# Editing a Minibinder for Glutamyl-tRNA Reductase

The target is glutamyl-tRNA reductase from Gammaproteobacteria, possibly one domain of it. Every structure and every binding effect described here is predicted by computer, and none is measured.

Target sequence: MVRLRELAAVDVLKAYRQQGERLRDEELIKAQRMLANGSTAEDVLMQLARGLTNKLLHAPSVQLKKLTAEGRLDALAMAQELFALGEGAPSSSDKKPQ

Starting binder sequence: NGLTKEEKEFLKDLKELGDEMIEEAREDFKNLFKLFDKAGKGVSEKTVERIFDMFEDNFKKELDEIIDFYEEVFKLENSQ

Structure prediction before any mutation:
């Protein structure tokens, strides 16, 4: 019980930071592309603002609530699934093109 | 019945990480403002501040919701 919280929590925060940096960089690239494609400065800033909040917090929050509704109550294991998805592991999200 | 010391530390560290993301975004908004100026797409500094403030408020609300949710789940685990 104690072992999971001591090691997994540090790893979860590291994974979240690394994924967050990648997602932020992607949103900045999108913002620069929007500017080059003729979007207004206001539209670019609004899209960056919405994209950061959605990808860094809102989407993980929705998934977390879904896991809990499915009967998952192991908080650190849920966090590992949410924040560590991009830490070098092959993503299976490509199988479901949305 | 409450949170363990380790659980409190995790929530504190997660909050700090979210605050760091806000500050990184603040610098990103400043850098984009400079790009808009060079591209001739004038936007007032006041407009940039207004949009960033809305972002910060929304981001903090979502961060607090995630933190509150983890706190709730930790309490349920500890009461099993």
């Amino acid at each position: 019980m104690v072992r999971l919280r001591e090691l997994a929590a540090v790893d979860v925060l590291k994974a979240y930071r690394q994924q967050g940096e990648r997602l932020r960089d992607e949103e900045l690239i999108k913002a620069q592309r929007m500017l080059a494609n003729g979007s207004t400065a206001e539209d670019v800033l609004m899209q960056l603002a919405r994209g950061l909040t959605n990808k860094l917090l809102h989407a993980p929050s929705v998934q977390l609530k879904k896991l809990t509704a499915e009967g998952r109550l192991d908080a650190l294991a849920m966090a590992q699934e949410l924040f560590a998805l991009g830490e070098g592991a092959p993503s299976s999200s490509d199988k479901k093109p949305q | 019945n409450g949170l363990t010391k380790e659980e409190k530390e995790f929530l504190k560290d997660l909050k700090e990480l979210g605050d760091e993301m806000i500050e990184e975004a603040r610098e990103d908004f400043k850098n984009l403002f400079k790009l808009f100026d060079k591209a001739g797409k004038g936007v007032s500094e006041k407009t940039v501040e207004r949009i960033f403030d809305m972002f910060e408020d929304n981001f903090k609300k979502e961060l607090d919701e995630i933190i509150d949710f983890y706190e709730e789940v930790f309490k349920l685990e500890n009461s099993q």

## 1. F10I/L32R/F36L

Q: Three helix 1 residues of the binder sit on greasy target surface: F10 on A9, V12 and L13, L32 on L45, and F36 on L35, A41, V44 and L45. What happens with F10I/L32R/F36L?

A: Predicted binding is far weaker, so the starting design stays the baseline. The model can't settle where any of the three new side chains goes. A likely factor is L32R, which puts a charge where a nonpolar side chain met a leucine, but the variant doesn't separate the three.

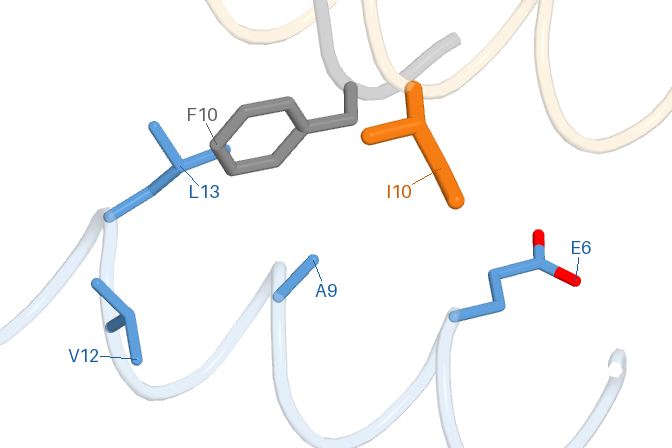
The close-up shows F10I, with the old side chain in gray, the new one in orange and target residues E6, A9, V12 and L13 in blue. Each close-up shows one of several predicted models, with close polar atoms joined by dashes; the description keeps to bonds found in a majority of the models.

## 2. E7D

Q: Near the start of helix 1, the binder's E7 forms a salt bridge with target R5. What does the shorter acid in E7D do?

A: The variant is a better predicted binder and becomes the baseline. D7 keeps the salt bridge with R5, and the neighboring binder residue E6 gains one with target R3. That extra charge pairing may explain the gain.

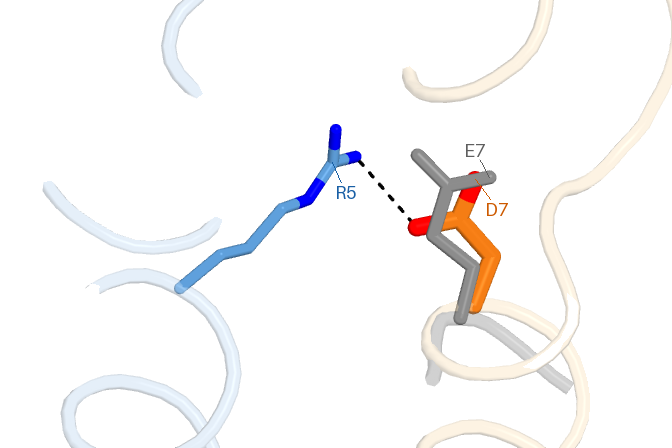
E7D is shown beside target R5.

## 3. M21F/F69L

Q: The binder's M21, on helix 1, packs against target Y16. F69, on helix 2, covers L64, K65 and T68. How does M21F/F69L fare?

A: It is less likely to bind, by the model, and the baseline is unchanged. F21 reaches Y16, G20 and L56, more than methionine did, while L69 keeps only K65. The smaller leucine's lost contacts may contribute, but the two effects can't be separated.

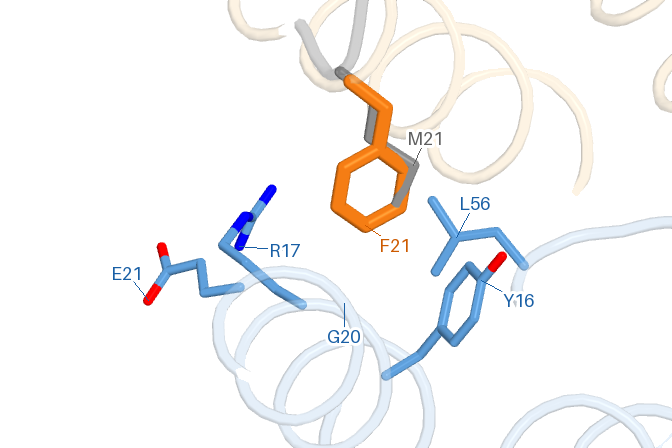
M21F is shown with target residues Y16, R17, G20, E21 and L56.

## 4. M21F/T47E/Y70F

Q: M21F returns with two helix 2 substitutions. The binder's T47 has no steady target contact, and Y70 packs on L64, A75 and A79. What does M21F/T47E/Y70F do?

A: The combination is computed to be unfavorable, and the baseline stays. F21 again gains neighbors, and F70 keeps all of tyrosine's. E47, however, lies close to target E42, so repulsion between like charges is a plausible cost.

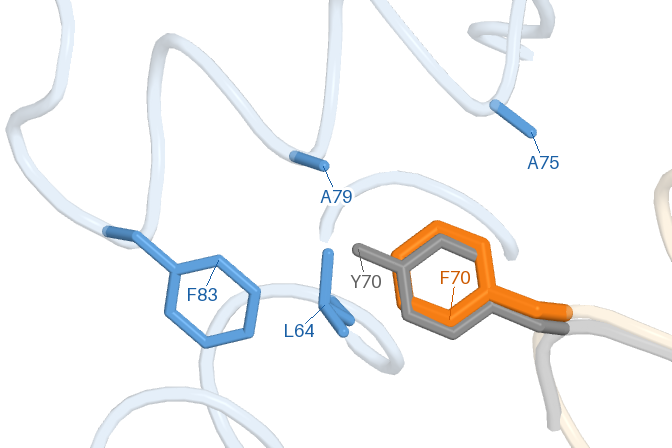
Y70F is shown with target residues L64, A75, A79 and F83.

## 5. F36A/V43I/F69L

Q: The binder's F36 packs on L35, A41, V44 and L45, loop residue V43 on A41, and F69 on L64, K65 and T68. What follows from F36A/V43I/F69L?

A: This is a poorer predicted binder, and it is not carried forward. A36 holds on to L35 alone, I43 still meets A41, and L69 keeps L64 and K65. The small alanine probably leaves nonpolar surface uncovered, though the other two substitutions may matter too.

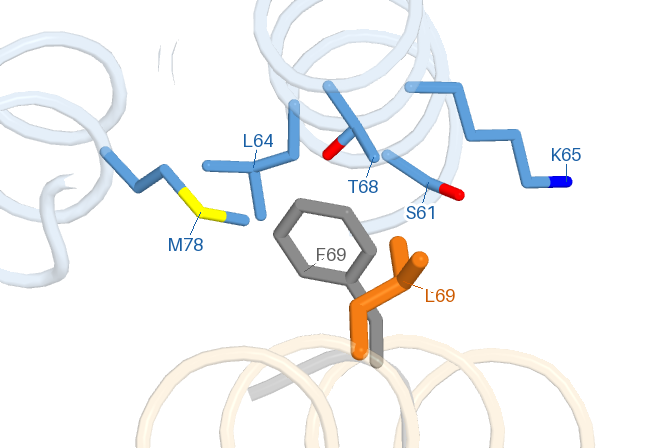
F69L is shown with target residues S61, L64, K65, T68 and M78.

## 6. V73A

Q: Late in helix 2, the binder's V73 packs on target L73 and A75. What if it shrinks, as V73A?

A: Predicted binding is weaker, and the baseline holds. A73 only grazes L73, A75 and M78, and nearby E77 loses some of its contacts. With a single substitution, the likely reason is simple: alanine has less nonpolar surface to offer.

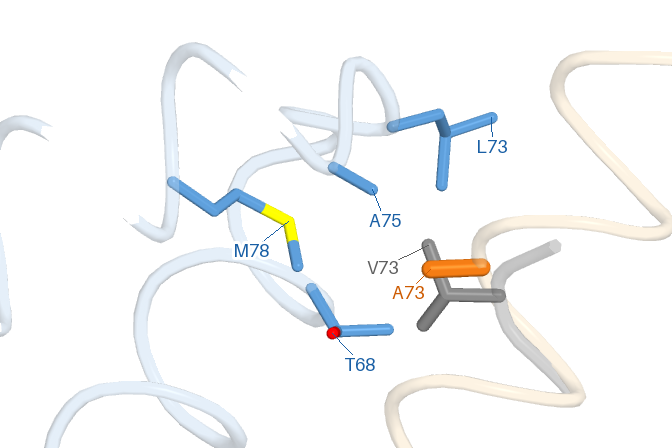
V73A is shown with target residues T68, L73, A75 and M78.

## 7. E65I

Q: The binder's E65, on helix 2, has no steady target contact in the baseline. Does E65I change anything?

A: By the model, the variant is much less likely to bind, and the baseline remains. I65 makes only slight contact with target S61, a polar residue that offers isoleucine little. The contacts don't account for so large a drop.

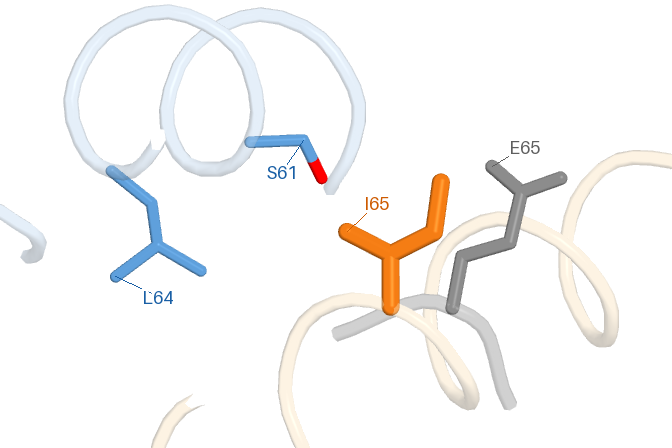
E65I is shown with target residues S61 and L64.

## 8. D13I/E62T

Q: On helix 1, the binder's D13 packs on target L13. On helix 2, E62 packs on T53, L57 and H58 and hydrogen-bonds to H58. What does D13I/E62T do?

A: It is computed to be highly unfavorable, and the baseline stays put. Neither new side chain has a placement the model trusts, so the contacts can't say why. Threonine is shorter than glutamate and uncharged, which may cost contact with H58.

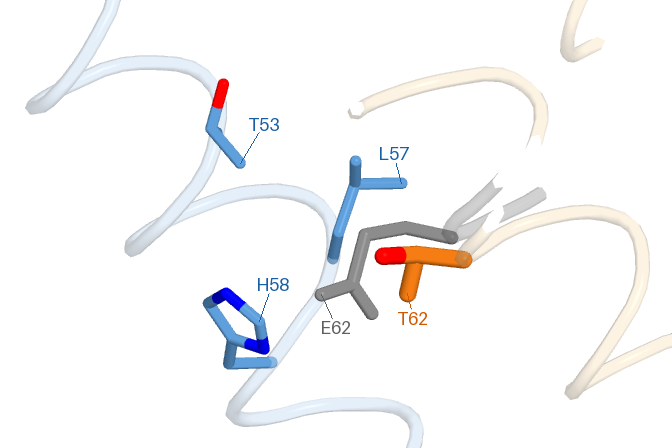
E62T is shown with target residues T53, L57 and H58.

## 9. L14F/E20D/E77L

Q: The binder's L14 packs on target L13 and Y16, and E20 pairs with R17. Near the binder's end, E77 forms a salt bridge with R5, packs on L73 and D74, and hydrogen-bonds to the backbone of D74 and A75. How does L14F/E20D/E77L compare?

A: The variant is a poorer predicted binder and is dropped. F14 and D20 keep the listed contacts of the residues they replace, but L77 retains only L73. Leucine can't replace glutamate's charge beside R5, which is the likeliest cost.

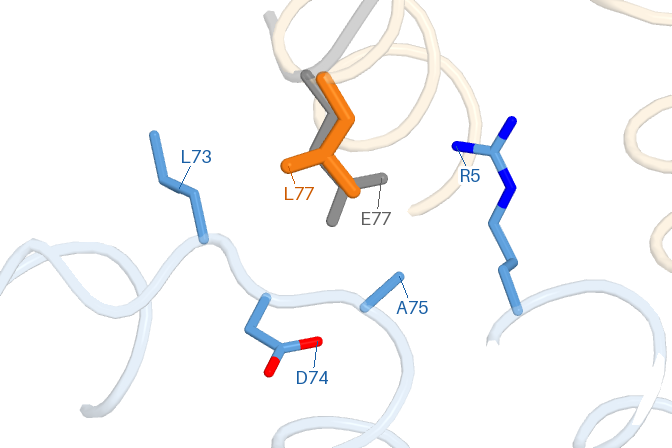
E77L is shown with target residues R5, L73, D74 and A75.

## 10. Y70F/V73A

Q: Two substitutions seen before now come together on helix 2. The binder's Y70 packs on L64, A75 and A79, and V73 on L73 and A75. What does Y70F/V73A do?

A: Predicted binding is stronger, and both substitutions enter the baseline. F70 keeps tyrosine's three contacts, while A73 just touches A75. As V73A alone is unfavorable, the gain appears to need Y70F, perhaps because phenylalanine suits this nonpolar patch without burying a hydroxyl.

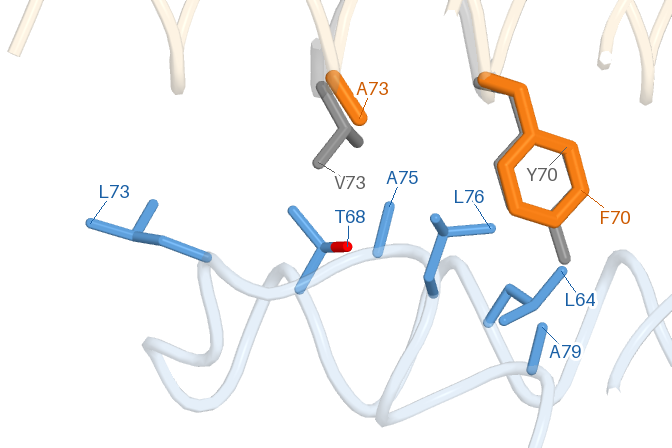
Y70F and V73A are shown with target residues L64, T68, L73, A75, L76 and A79.

## 11. G42P/I66L/F69L

Q: The binder's loop residue G42 has no steady target contact. On helix 2, I66 packs on L64, and F69 on L64 and K65. What does G42P/I66L/F69L do?

A: The model finds it more likely to bind, and all three substitutions join the baseline. L66 now packs on P60 and S61, and L69 on S61, L64 and K65, while P42 still touches nothing steadily. The wider leucine contacts may help, but no variant isolates them, and proline could be stiffening the loop.

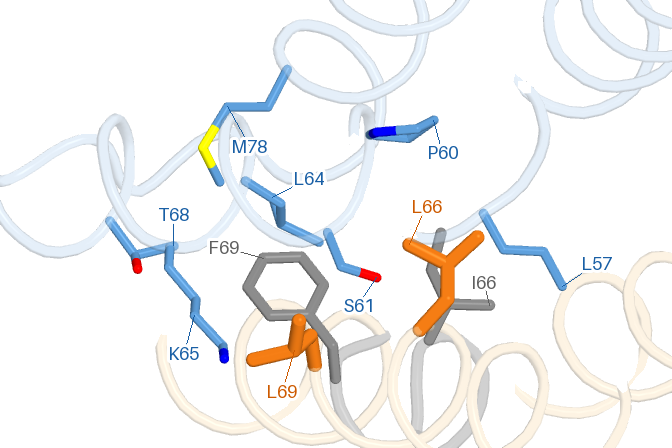
I66L and F69L are shown with target residues L57, P60, S61, L64, K65, T68 and M78.

## 12. D28Y/K41S

Q: On helix 1, the binder's D28 pairs with target R24 and packs on L28. Loop residue K41 packs on L35 and hydrogen-bonds to the backbone of G38 and S39. What does D28Y/K41S do?

A: Predicted binding is much weaker, and the baseline stands. Y28 packs on R24, L28 and L48 but has no negative charge to offer the arginine, and S41 barely meets A41. Lost polar contacts at both sites are the probable cause, in unknown shares.

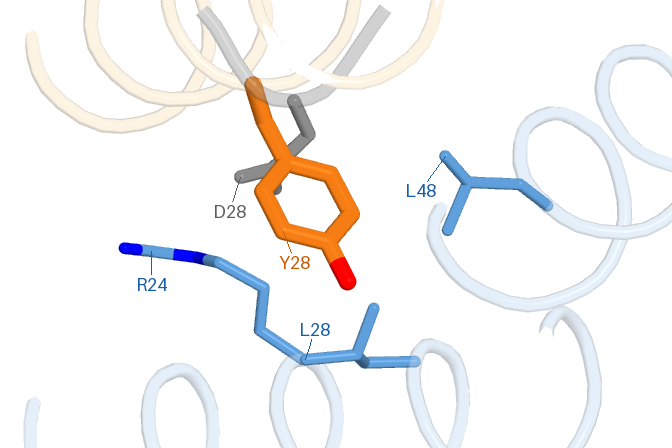
D28Y is shown with target residues R24, L28 and L48.

## 13. L14F/I51L

Q: The binder's L14 packs on target L13 and Y16, and helix 2 residue I51 on E42, L45 and M46. Does L14F/I51L shift the balance?

A: Hardly: the variant is predicted to bind about as well as the baseline, which is kept. F14 adds F83 to its contacts, while L51 loses M46. Trading one nonpolar side chain for another may simply even out here.

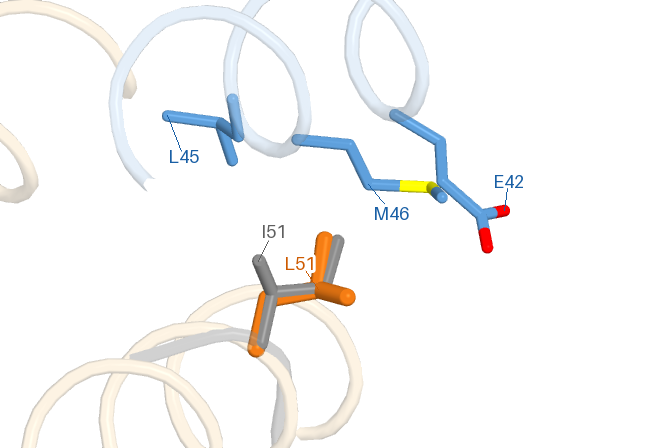
I51L is shown with target residues E42, L45 and M46.

## 14. L32R/E62D

Q: The binder's L32 packs on target L45, and E62 packs on T53, L57 and H58 with a hydrogen bond to H58. What does L32R/E62D do?

A: It is a far poorer predicted binder, and the baseline is untouched. R32 brushes D25, L28 and Q32 instead of packing on L45, and D62 keeps T53 and L57 but loses H58. A charge in a nonpolar spot and a shorter acid could both contribute.

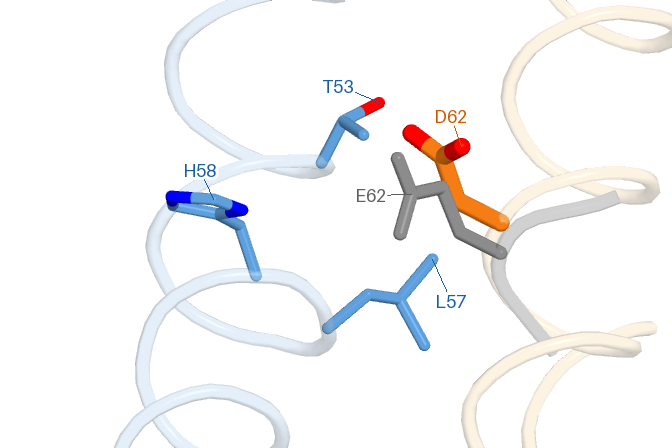
E62D is shown with target residues T53, L57 and H58.

## 15. K41L/E62D/L69F

Q: The binder's K41 packs on L35 and hydrogen-bonds to the backbone of G38 and S39. E62 contacts T53, L57 and H58, and L69 packs on S61, L64 and K65. How does K41L/E62D/L69F do?

A: The model computes it to be strongly unfavorable, so the baseline stays. L41 keeps L35 without the hydrogen bonds, D62 keeps only L57, and F69 loses S61. Fewer polar contacts probably matter, but the blame can't be divided.

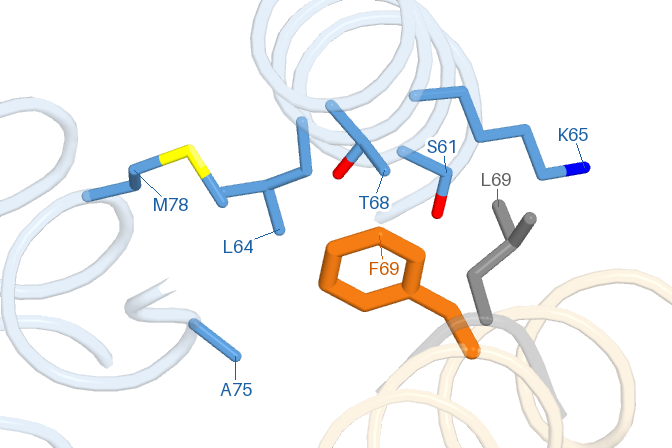
L69F is shown with target residues S61, L64, K65, T68, A75 and M78.

## 16. E62H

Q: The binder's E62 is now changed alone. It packs on T53, L57 and H58 and hydrogen-bonds to H58. What does E62H do?

A: Predicted binding is about the same, and the baseline is kept. H62 still packs on all three target residues but lacks the hydrogen bond. Retained packing may make up for that loss.

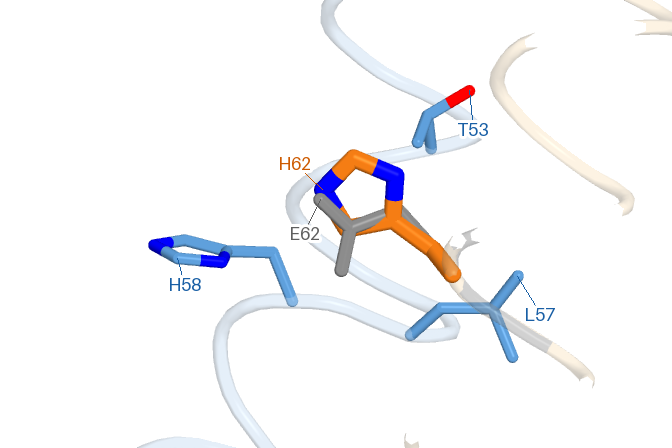
E62H is shown with target residues T53, L57 and H58.

## The final design

The best design overall is the variant from trial 11, which carries E7D/G42P/I66L/F69L/Y70F/V73A. It is a far better predicted binder than the starting design.

Final binder sequence: NGLTKEDKEFLKDLKELGDEMIEEAREDFKNLFKLFDKAGKPVSEKTVERIFDMFEDNFKKELDELIDLFEEAFKLENSQ

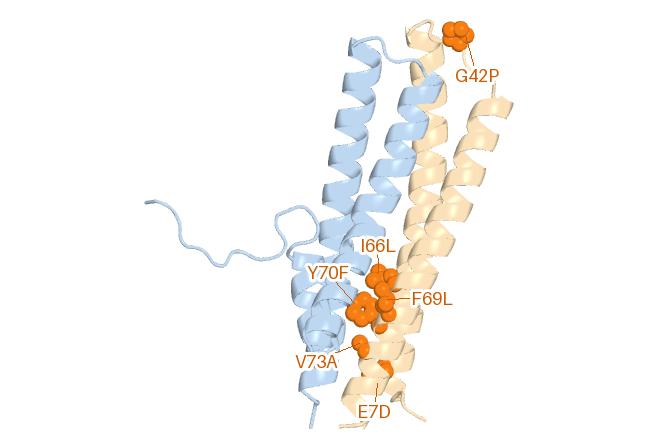
The whole final complex is shown with the target in pale blue, the binder in pale orange and the side chains that differ from the start as orange spheres.

## What this target wants from a binder

The predictions favor acids facing the target's arginines: D7 and E77 for R5, E20 for R17 and D28 for R24. At position 7 aspartate is preferred to glutamate, while Y28 and L77 appear only in weaker combinations.

Along the greasy stretch from L35 to L45, they favor nonpolar side chains at L32 and F36. Both variants with L32R fare far worse, though always with other changes. Further along, F70 suits L64 and A79, and A73 is acceptable beside it but unfavorable beside Y70. L66 and L69 belong to an improved trio with P42, yet F69L also sits in two weaker variants, so its own value is open.

At position 62, glutamate or histidine serves about equally well. Aspartate and threonine appear only in much weaker combinations. K41 looks worth keeping for its contacts with the G38 and S39 backbone, though its replacements were never tested alone.

The clearest single change to avoid is E65I. M21F also deserves caution: it adds contacts, yet both variants containing it are predicted to be weaker. More contact alone is no guarantee of better predicted binding.